# Fitting a minibinder to the glycine cleavage system H protein

Let's begin with a tryptophan. Its broad indole ring sits on a strand of our target, the glycine cleavage system H protein from Metamycoplasmataceae, and shares the site with a tyrosine, an isoleucine, a glutamate and a short loop.

Here is the target: MKKFANYLIVEKENNDYIVSMSPELQDDIGSVWYLKLHEEKSDVSAGEVIIDLEASKTIASIKVPLSGKIIEWNKEAVETPKDLSSASRDKNWLVKMTNVDPKEFENLEDY

And here is our starting design, a minibinder of 76 residues: QYFDFEKAMEYYKTVEEQKAFLERRAKLLIEDASLEEVKEEIKQWEEYAEKTKDKEIADKTREQIAILKKYVEENQ

Here is the predicted structure of the unmutated complex.
């Protein structure tokens, strides 16, 4: 089950939630060539900026789509920003979250 | 179709961030952009350097413009 919010895809994995780039976002901004992770953030509220992206068409902010706790960041993308322009979820994921209210996830738009 | 340079510069809030962006963008243009795209972006950078009130940013932008112009000259 895939959900869509803030131009991002959200998928439940066991008790955690994976937030990834969407094709829509990738098309809007172009190829990603630089990103900055706001790694000091852990407990976040929906709408907080967690990543800055520089891409071929523009600069974009990634706003977290759900409140909760960030427990993993795609740090490999910092070394290889073009991973975020890939169609592969193994490359274009952004963060893994826990402590998410399941009702907030279920209320997101279906993708 | 062309990158909105002014919007990108205004995204960053400090001189240090803006200068770092200028260097990253210039490298990207040389590595990945067509000569036509580089020439078009030079025009935007020149306009920005003339209108900005921050001398440090104007100087850095002109420094990077010179690098881009040399690249264009060597590759056309």

Nothing here is measured: the structures are predicted, and each outcome reflects a computed assessment of the interface.

At the start, the binder's second helix lays Phe21, Arg24, Arg25 and Leu28 against that tryptophan, target Trp33. The binder's Ala8, Tyr11, Tyr12 and Phe21 gather around target Ile59, while its Tyr12 and Arg24 make polar contacts with target Glu54. Each step applies substitutions to the running best and is compared with it.

## F21L/R25L

With F21L/R25L, both in the second helix, we get about as good a predicted binder as before. Binder Phe21 touches target Trp33, Glu54 and Ile59, whereas the smaller leucine reaches only Ile59. Leucine at binder position 25 rests on target Trp33, as the arginine does. Elsewhere, binder Phe3 leaves target Lys57 and Thr58. These losses seem tolerable, but we keep the starting design.

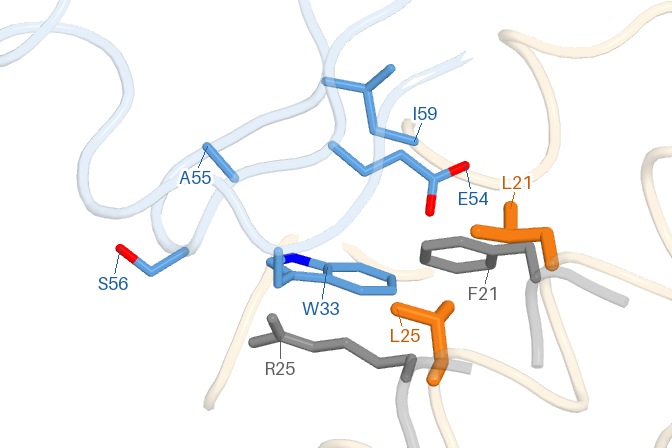
F21L/R25L beside target Trp33, Glu54 and Ile59, with old side chains in gray, new ones in orange and target residues in blue. Throughout, dashed lines are the polar contacts of just the one model drawn; the text follows the consensus of the predictions, so the two can differ.

## Y2Q/F5L

Y2Q/F5L, in the binder's opening loop and first helix, gives a better predicted binder. Neither position holds a steady contact with the target, before or after. The gain appears at a distance, where binder Arg25 now hydrogen bonds to the backbone of target Ser56. A small shift in how the binder sits could be responsible, though we cannot say which substitution matters. We carry both forward.

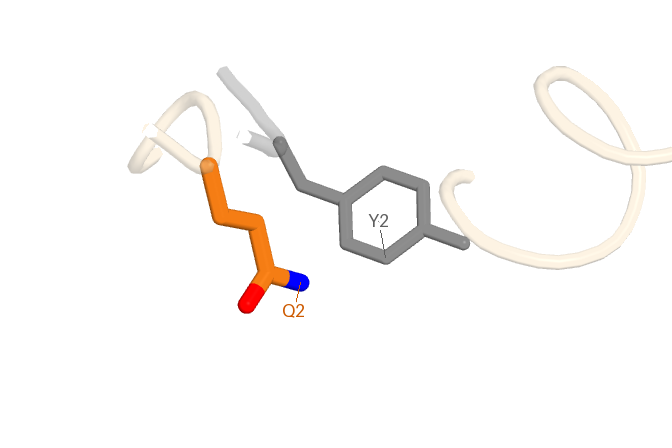
Y2Q, with no target residue near enough to be drawn.

## R24N/R25Q

R24N/R25Q makes a far poorer predicted binder. In the running best, Arg24 lies against target Tyr34 and forms a salt bridge with target Glu54, and Arg25 bonds to the backbone of target Ser56. With the two amides, the binder cannot be placed reliably on the target. Shorter, neutral side chains probably lack the reach and charge for these jobs, but this step cannot divide the blame.

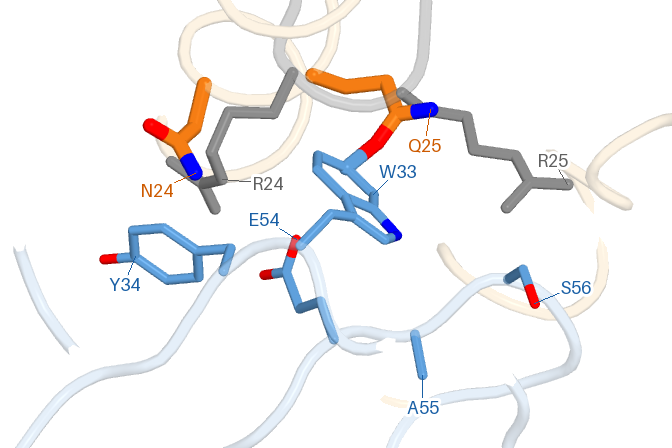
R24N/R25Q with target Trp33, Tyr34, Glu54 and Ser56.

## A8K/L28K

Put a lysine in each of the first two helices, A8K/L28K, and the design is a much poorer predicted binder. Beforehand, binder Ala8 sits against target Ile59 and binder Leu28 against target Trp33. Afterwards there is no trustworthy arrangement to inspect. A long, charged side chain may fit badly in an alanine's space, although either lysine could be at fault.

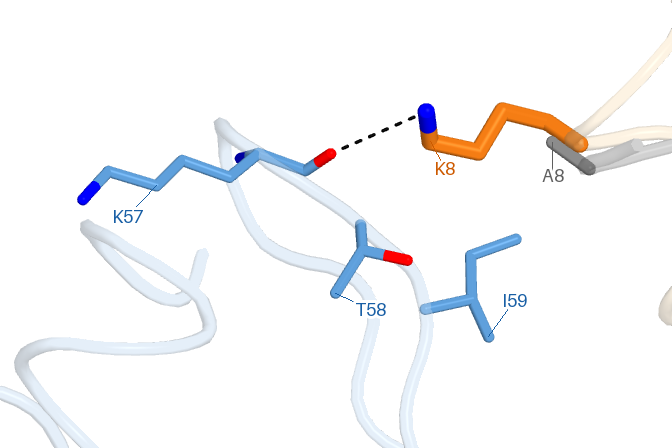
A8K next to target Lys57, Thr58 and Ile59.

## L28R

L28R on its own yields a far better predicted binder. Like the leucine, binder Arg28 lies against target Trp33, but it also hydrogen bonds to that residue's backbone. Nearby, binder Arg25 adds a bond to the backbone of target Ala55, and binder Leu29 comes into contact with the tryptophan.

Why might arginine suit this spot? Its long side chain can cover an aromatic ring while its guanidinium group donates a hydrogen bond to a carbonyl, so it plausibly keeps the packing and adds an anchor. L28R joins Y2Q/F5L in the running best.

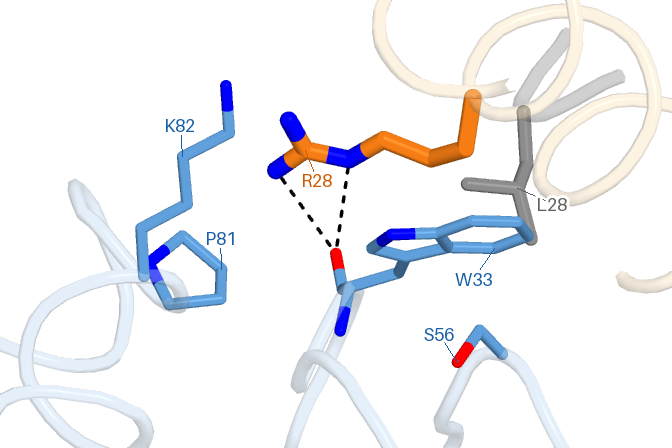
L28R among target Trp33, Ser56, Pro81 and Lys82.

## A8F/R28W

The aromatic pair A8F/R28W leaves us with a far poorer predicted binder. Binder Phe8 extends beyond target Ile59 to Lys57 and Thr58. Binder Trp28 touches target Trp33 and Ser56, but lacks the arginine's backbone bond. Meanwhile binder Phe21 trades target Ile59 for Trp33, binder Phe3 leaves target Lys57, and binder Arg25 loses its bond to target Ala55. The added bulk seems to rearrange the interface at the expense of hydrogen bonds, though neither ring is tested alone.

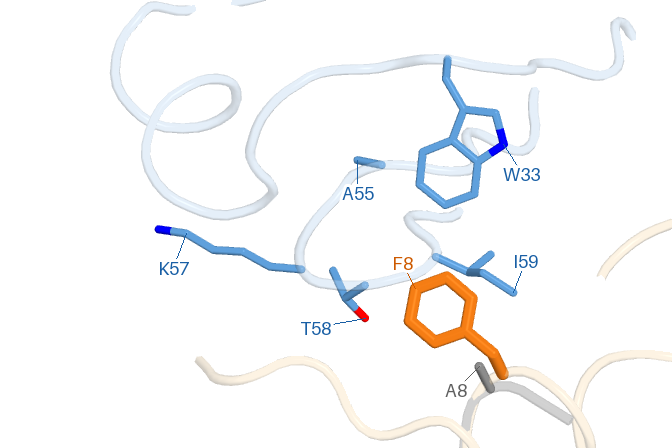
A8F with target Trp33, Ala55, Lys57, Thr58 and Ile59.

## F21M/D32P

A much poorer predicted binder comes from F21M/D32P. In the running best, Phe21 rests on target Glu54 and Ile59, while Asp32 touches target Trp33 and pairs with the charge of target Lys82. The variant has no dependable placement. Proline lacks the amide hydrogen that a helix uses, so it may distort the second helix while also removing a salt bridge. Exchanging a rigid ring for flexible methionine could contribute too.

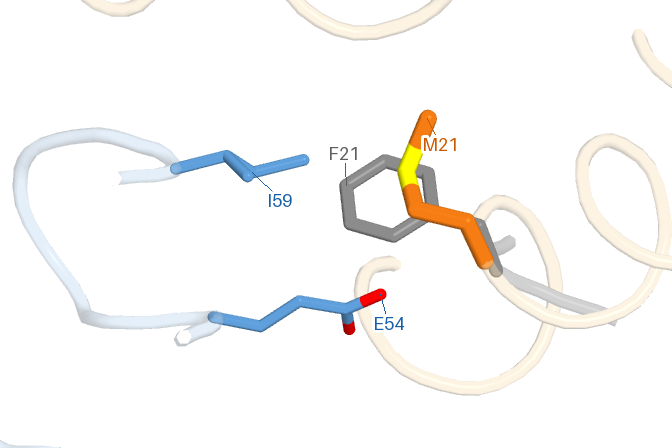
F21M beside target Glu54 and Ile59.

## Q1E

At the binder's very tip, Q1E makes neither a better nor a poorer predicted binder. The glutamine only grazes target Asp28 and Lys57, and the glutamate just brushes Lys57. You might expect the opposite charges to pair, but no salt bridge appears, perhaps because a chain end is too mobile. The running best keeps Gln1.

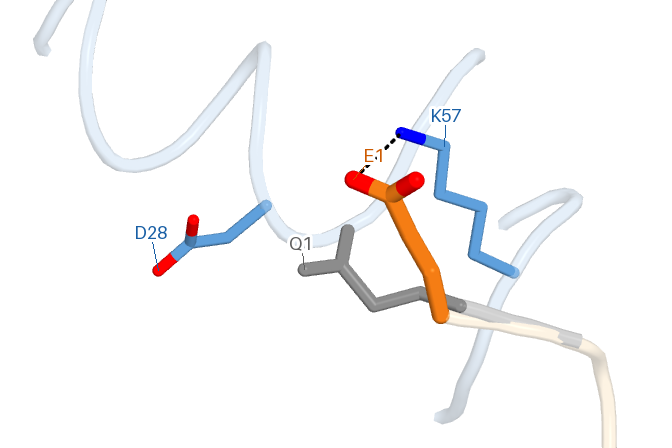
Q1E with target Asp28 and Lys57.

## R25T

The single substitution R25T produces a far poorer predicted binder. Binder Arg25 lies on target Trp33 and bonds to the backbone of target Ala55 and Ser56; threonine hardly reaches the tryptophan. The binder also loses Arg28's backbone bond and the packing of Ala8 and Leu29, and a new salt bridge from its Glu17 to target Lys36 does not compensate.

Recall that leucine is tolerated here in F21L/R25L. In the starting design, however, Arg25 makes no bonds to the target backbone, so its value probably depends on having formed them.

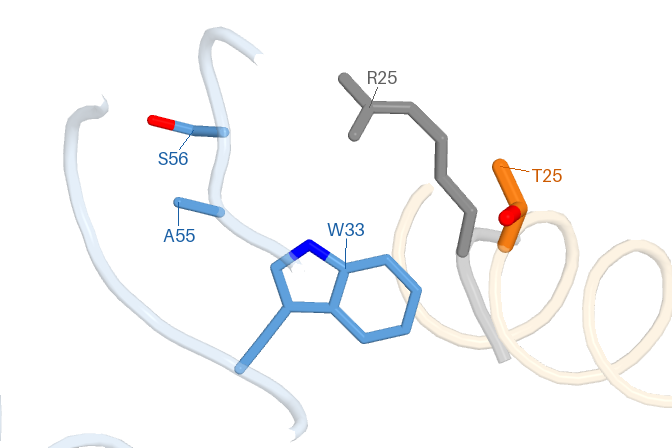
R25T near target Trp33, Ala55 and Ser56.

## Q1T/R28V

With Q1T/R28V, the design is a poorer predicted binder by a wide margin. Binder Thr1 remains at the fringe, skimming target Lys57. Binder Val28 still touches target Trp33, but its side chain cannot hydrogen bond. The binder's Leu29 and Asp32 leave the tryptophan as its Phe21 and Arg24 move onto it, and its Phe3 picks up target Thr58. Since position 1 does so little, the lost arginine is the likelier cause.

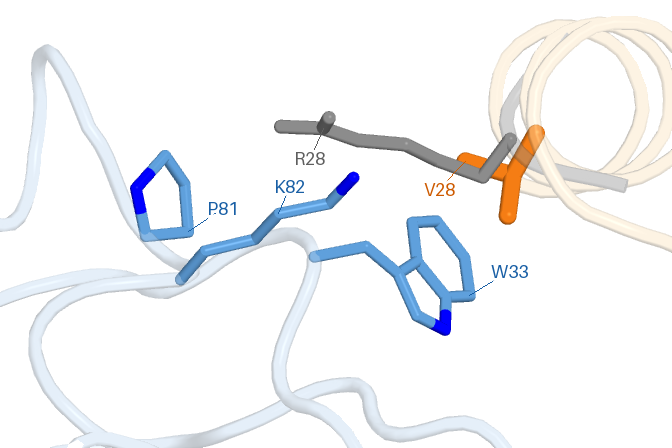
R28V with target Trp33, Pro81 and Lys82.

## R25K/L29R

R25K/L29R, in the second helix, gives a far poorer predicted binder. Binder Lys25 stays on target Trp33 without bonding to the backbone of Ala55 or Ser56. Binder Arg29 gives up the leucine's contact with the tryptophan and finds no steady partner. Binder Arg28 loses its backbone bond, and binder Asp32 parts from target Trp33 and Lys82, while the binder's Phe3, Phe21 and Arg24 gain packing as in the previous step. Positive charge alone seems insufficient at position 25, though losing Leu29 may matter as well.

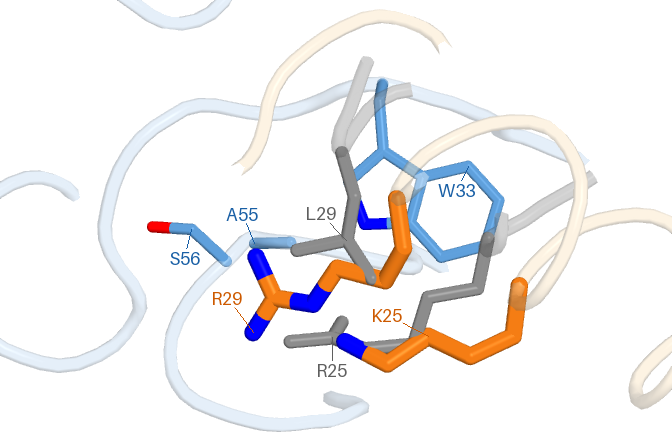
R25K/L29R alongside target Trp33, Ala55 and Ser56.

## R24I

R24I turns the running best into a much poorer predicted binder. It removes the arginine that lies on target Tyr34 and pairs with target Glu54, and no convincing complex emerges. Isoleucine could in principle lean on a tyrosine, but it offers a carboxylate nothing, which points to the salt bridge as an important loss.

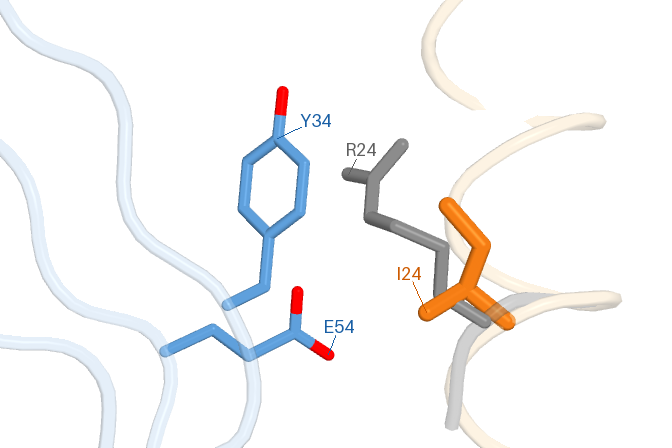
R24I beside target Tyr34 and Glu54.

## R24V

R24V likewise makes a far poorer predicted binder. Again the placement is too uncertain to show what replaces the contacts with target Tyr34 and Glu54. Valine and isoleucine both branch close to the backbone, which helices tend to disfavor. Along with the earlier asparagine, they also lack arginine's length and charge, and that is the simplest shared explanation.

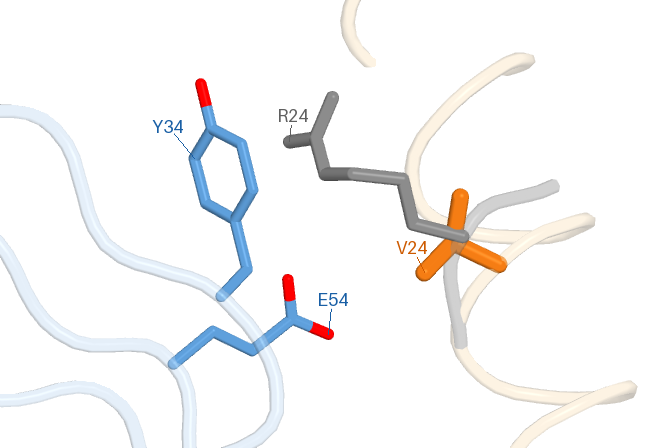
R24V beside target Tyr34 and Glu54.

## Q1K/F3Q

In the opening loop, Q1K/F3Q results in a far poorer predicted binder. Binder Lys1 scarcely meets target Lys57. Binder Gln3 exchanges the phenylalanine's packing against that lysine for hydrogen bonds to target Thr58 and the backbone of target Ile59, and binder Glu17 pairs with target Lys36. Yet binder Ala8 comes off target Ile59, and binder Arg25 loses target Trp33 and Ala55. The new polar contacts may come at the price of a less favorable overall fit.

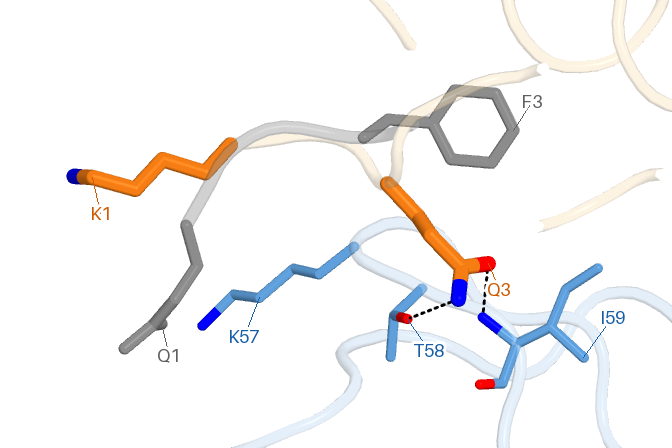
Q1K/F3Q with target Lys57, Thr58 and Ile59, the old binder laid onto the new pose.

## Y12N

Y12N, in the loop after the first helix, gives a poorer predicted binder. Binder Tyr12 hydrogen bonds to target Glu54 and rests against target Ile59, whereas asparagine makes only glancing contact with either. An amide can form hydrogen bonds, but this one is apparently too short to stand in for the ring and its hydroxyl.

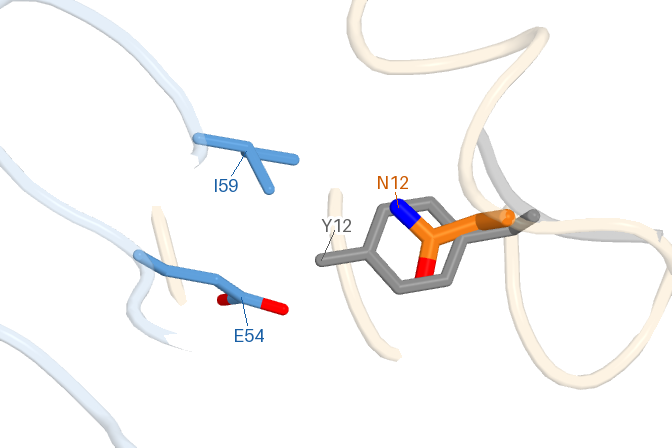
Y12N with target Glu54 and Ile59.

## Q1R/A8R

From Q1R/A8R we get a much poorer predicted binder. In the running best, Gln1 is only loosely near target Asp28 and Lys57, while Ala8 sits directly on target Ile59. With both arginines, the binder finds no reliable position. Crowding at position 8 would fit the lysine and phenylalanine results too, although each of these comes with a second substitution.

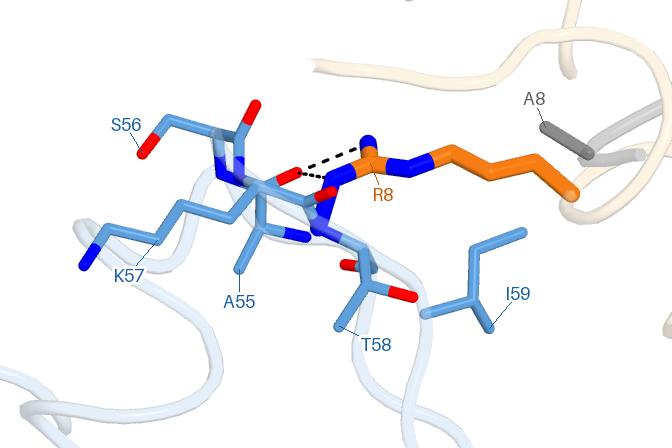
A8R near target Ala55, Ser56, Lys57, Thr58 and Ile59.

## Y2Q/F5L/L28R and what this target wants

The overall best carries Y2Q/F5L/L28R. It is a far better predicted binder than the start, and its interface is modelled with confidence.

Its sequence is: QQFDLEKAMEYYKTVEEQKAFLERRAKRLIEDASLEEVKEEIKQWEEYAEKTKDKEIADKTREQIAILKKYVEENQ

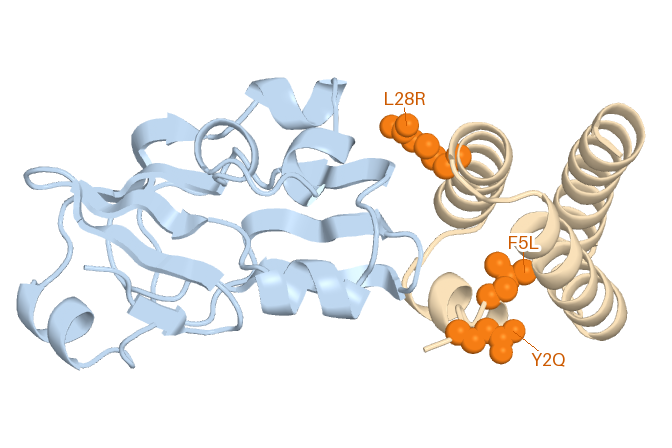
The whole final complex, with the target in pale blue, the binder in pale orange and side chains that differ from the start as orange spheres.

So what do the predictions favor? Above all, they favor arginines on the binder's second helix. Arg24 pairs with target Glu54 while lying on Tyr34. Binder Arg25 and Arg28 both cover target Trp33 and reach the target backbone, the former at Ala55 and Ser56, the latter at Trp33 itself. Binder Leu29 and Asp32 add packing around the tryptophan, with the aspartate also meeting target Lys82.

Around target Ile59, the favored binder has a small residue at position 8 and aromatics at 11, 12 and 21, with Tyr11 bonding to target Ser61 and Tyr12 to target Glu54. Of these, only Tyr12 is tested alone. Binder Phe3 rests on target Lys57, while position 1 seems to matter little.

The predictions argue against shortening the arginines or Tyr12 and, more tentatively, against bulk at position 8, glutamine at 3, arginine at 29 or proline at 32. At the center of this site, they favor side chains long enough to pack and make a polar bond at once.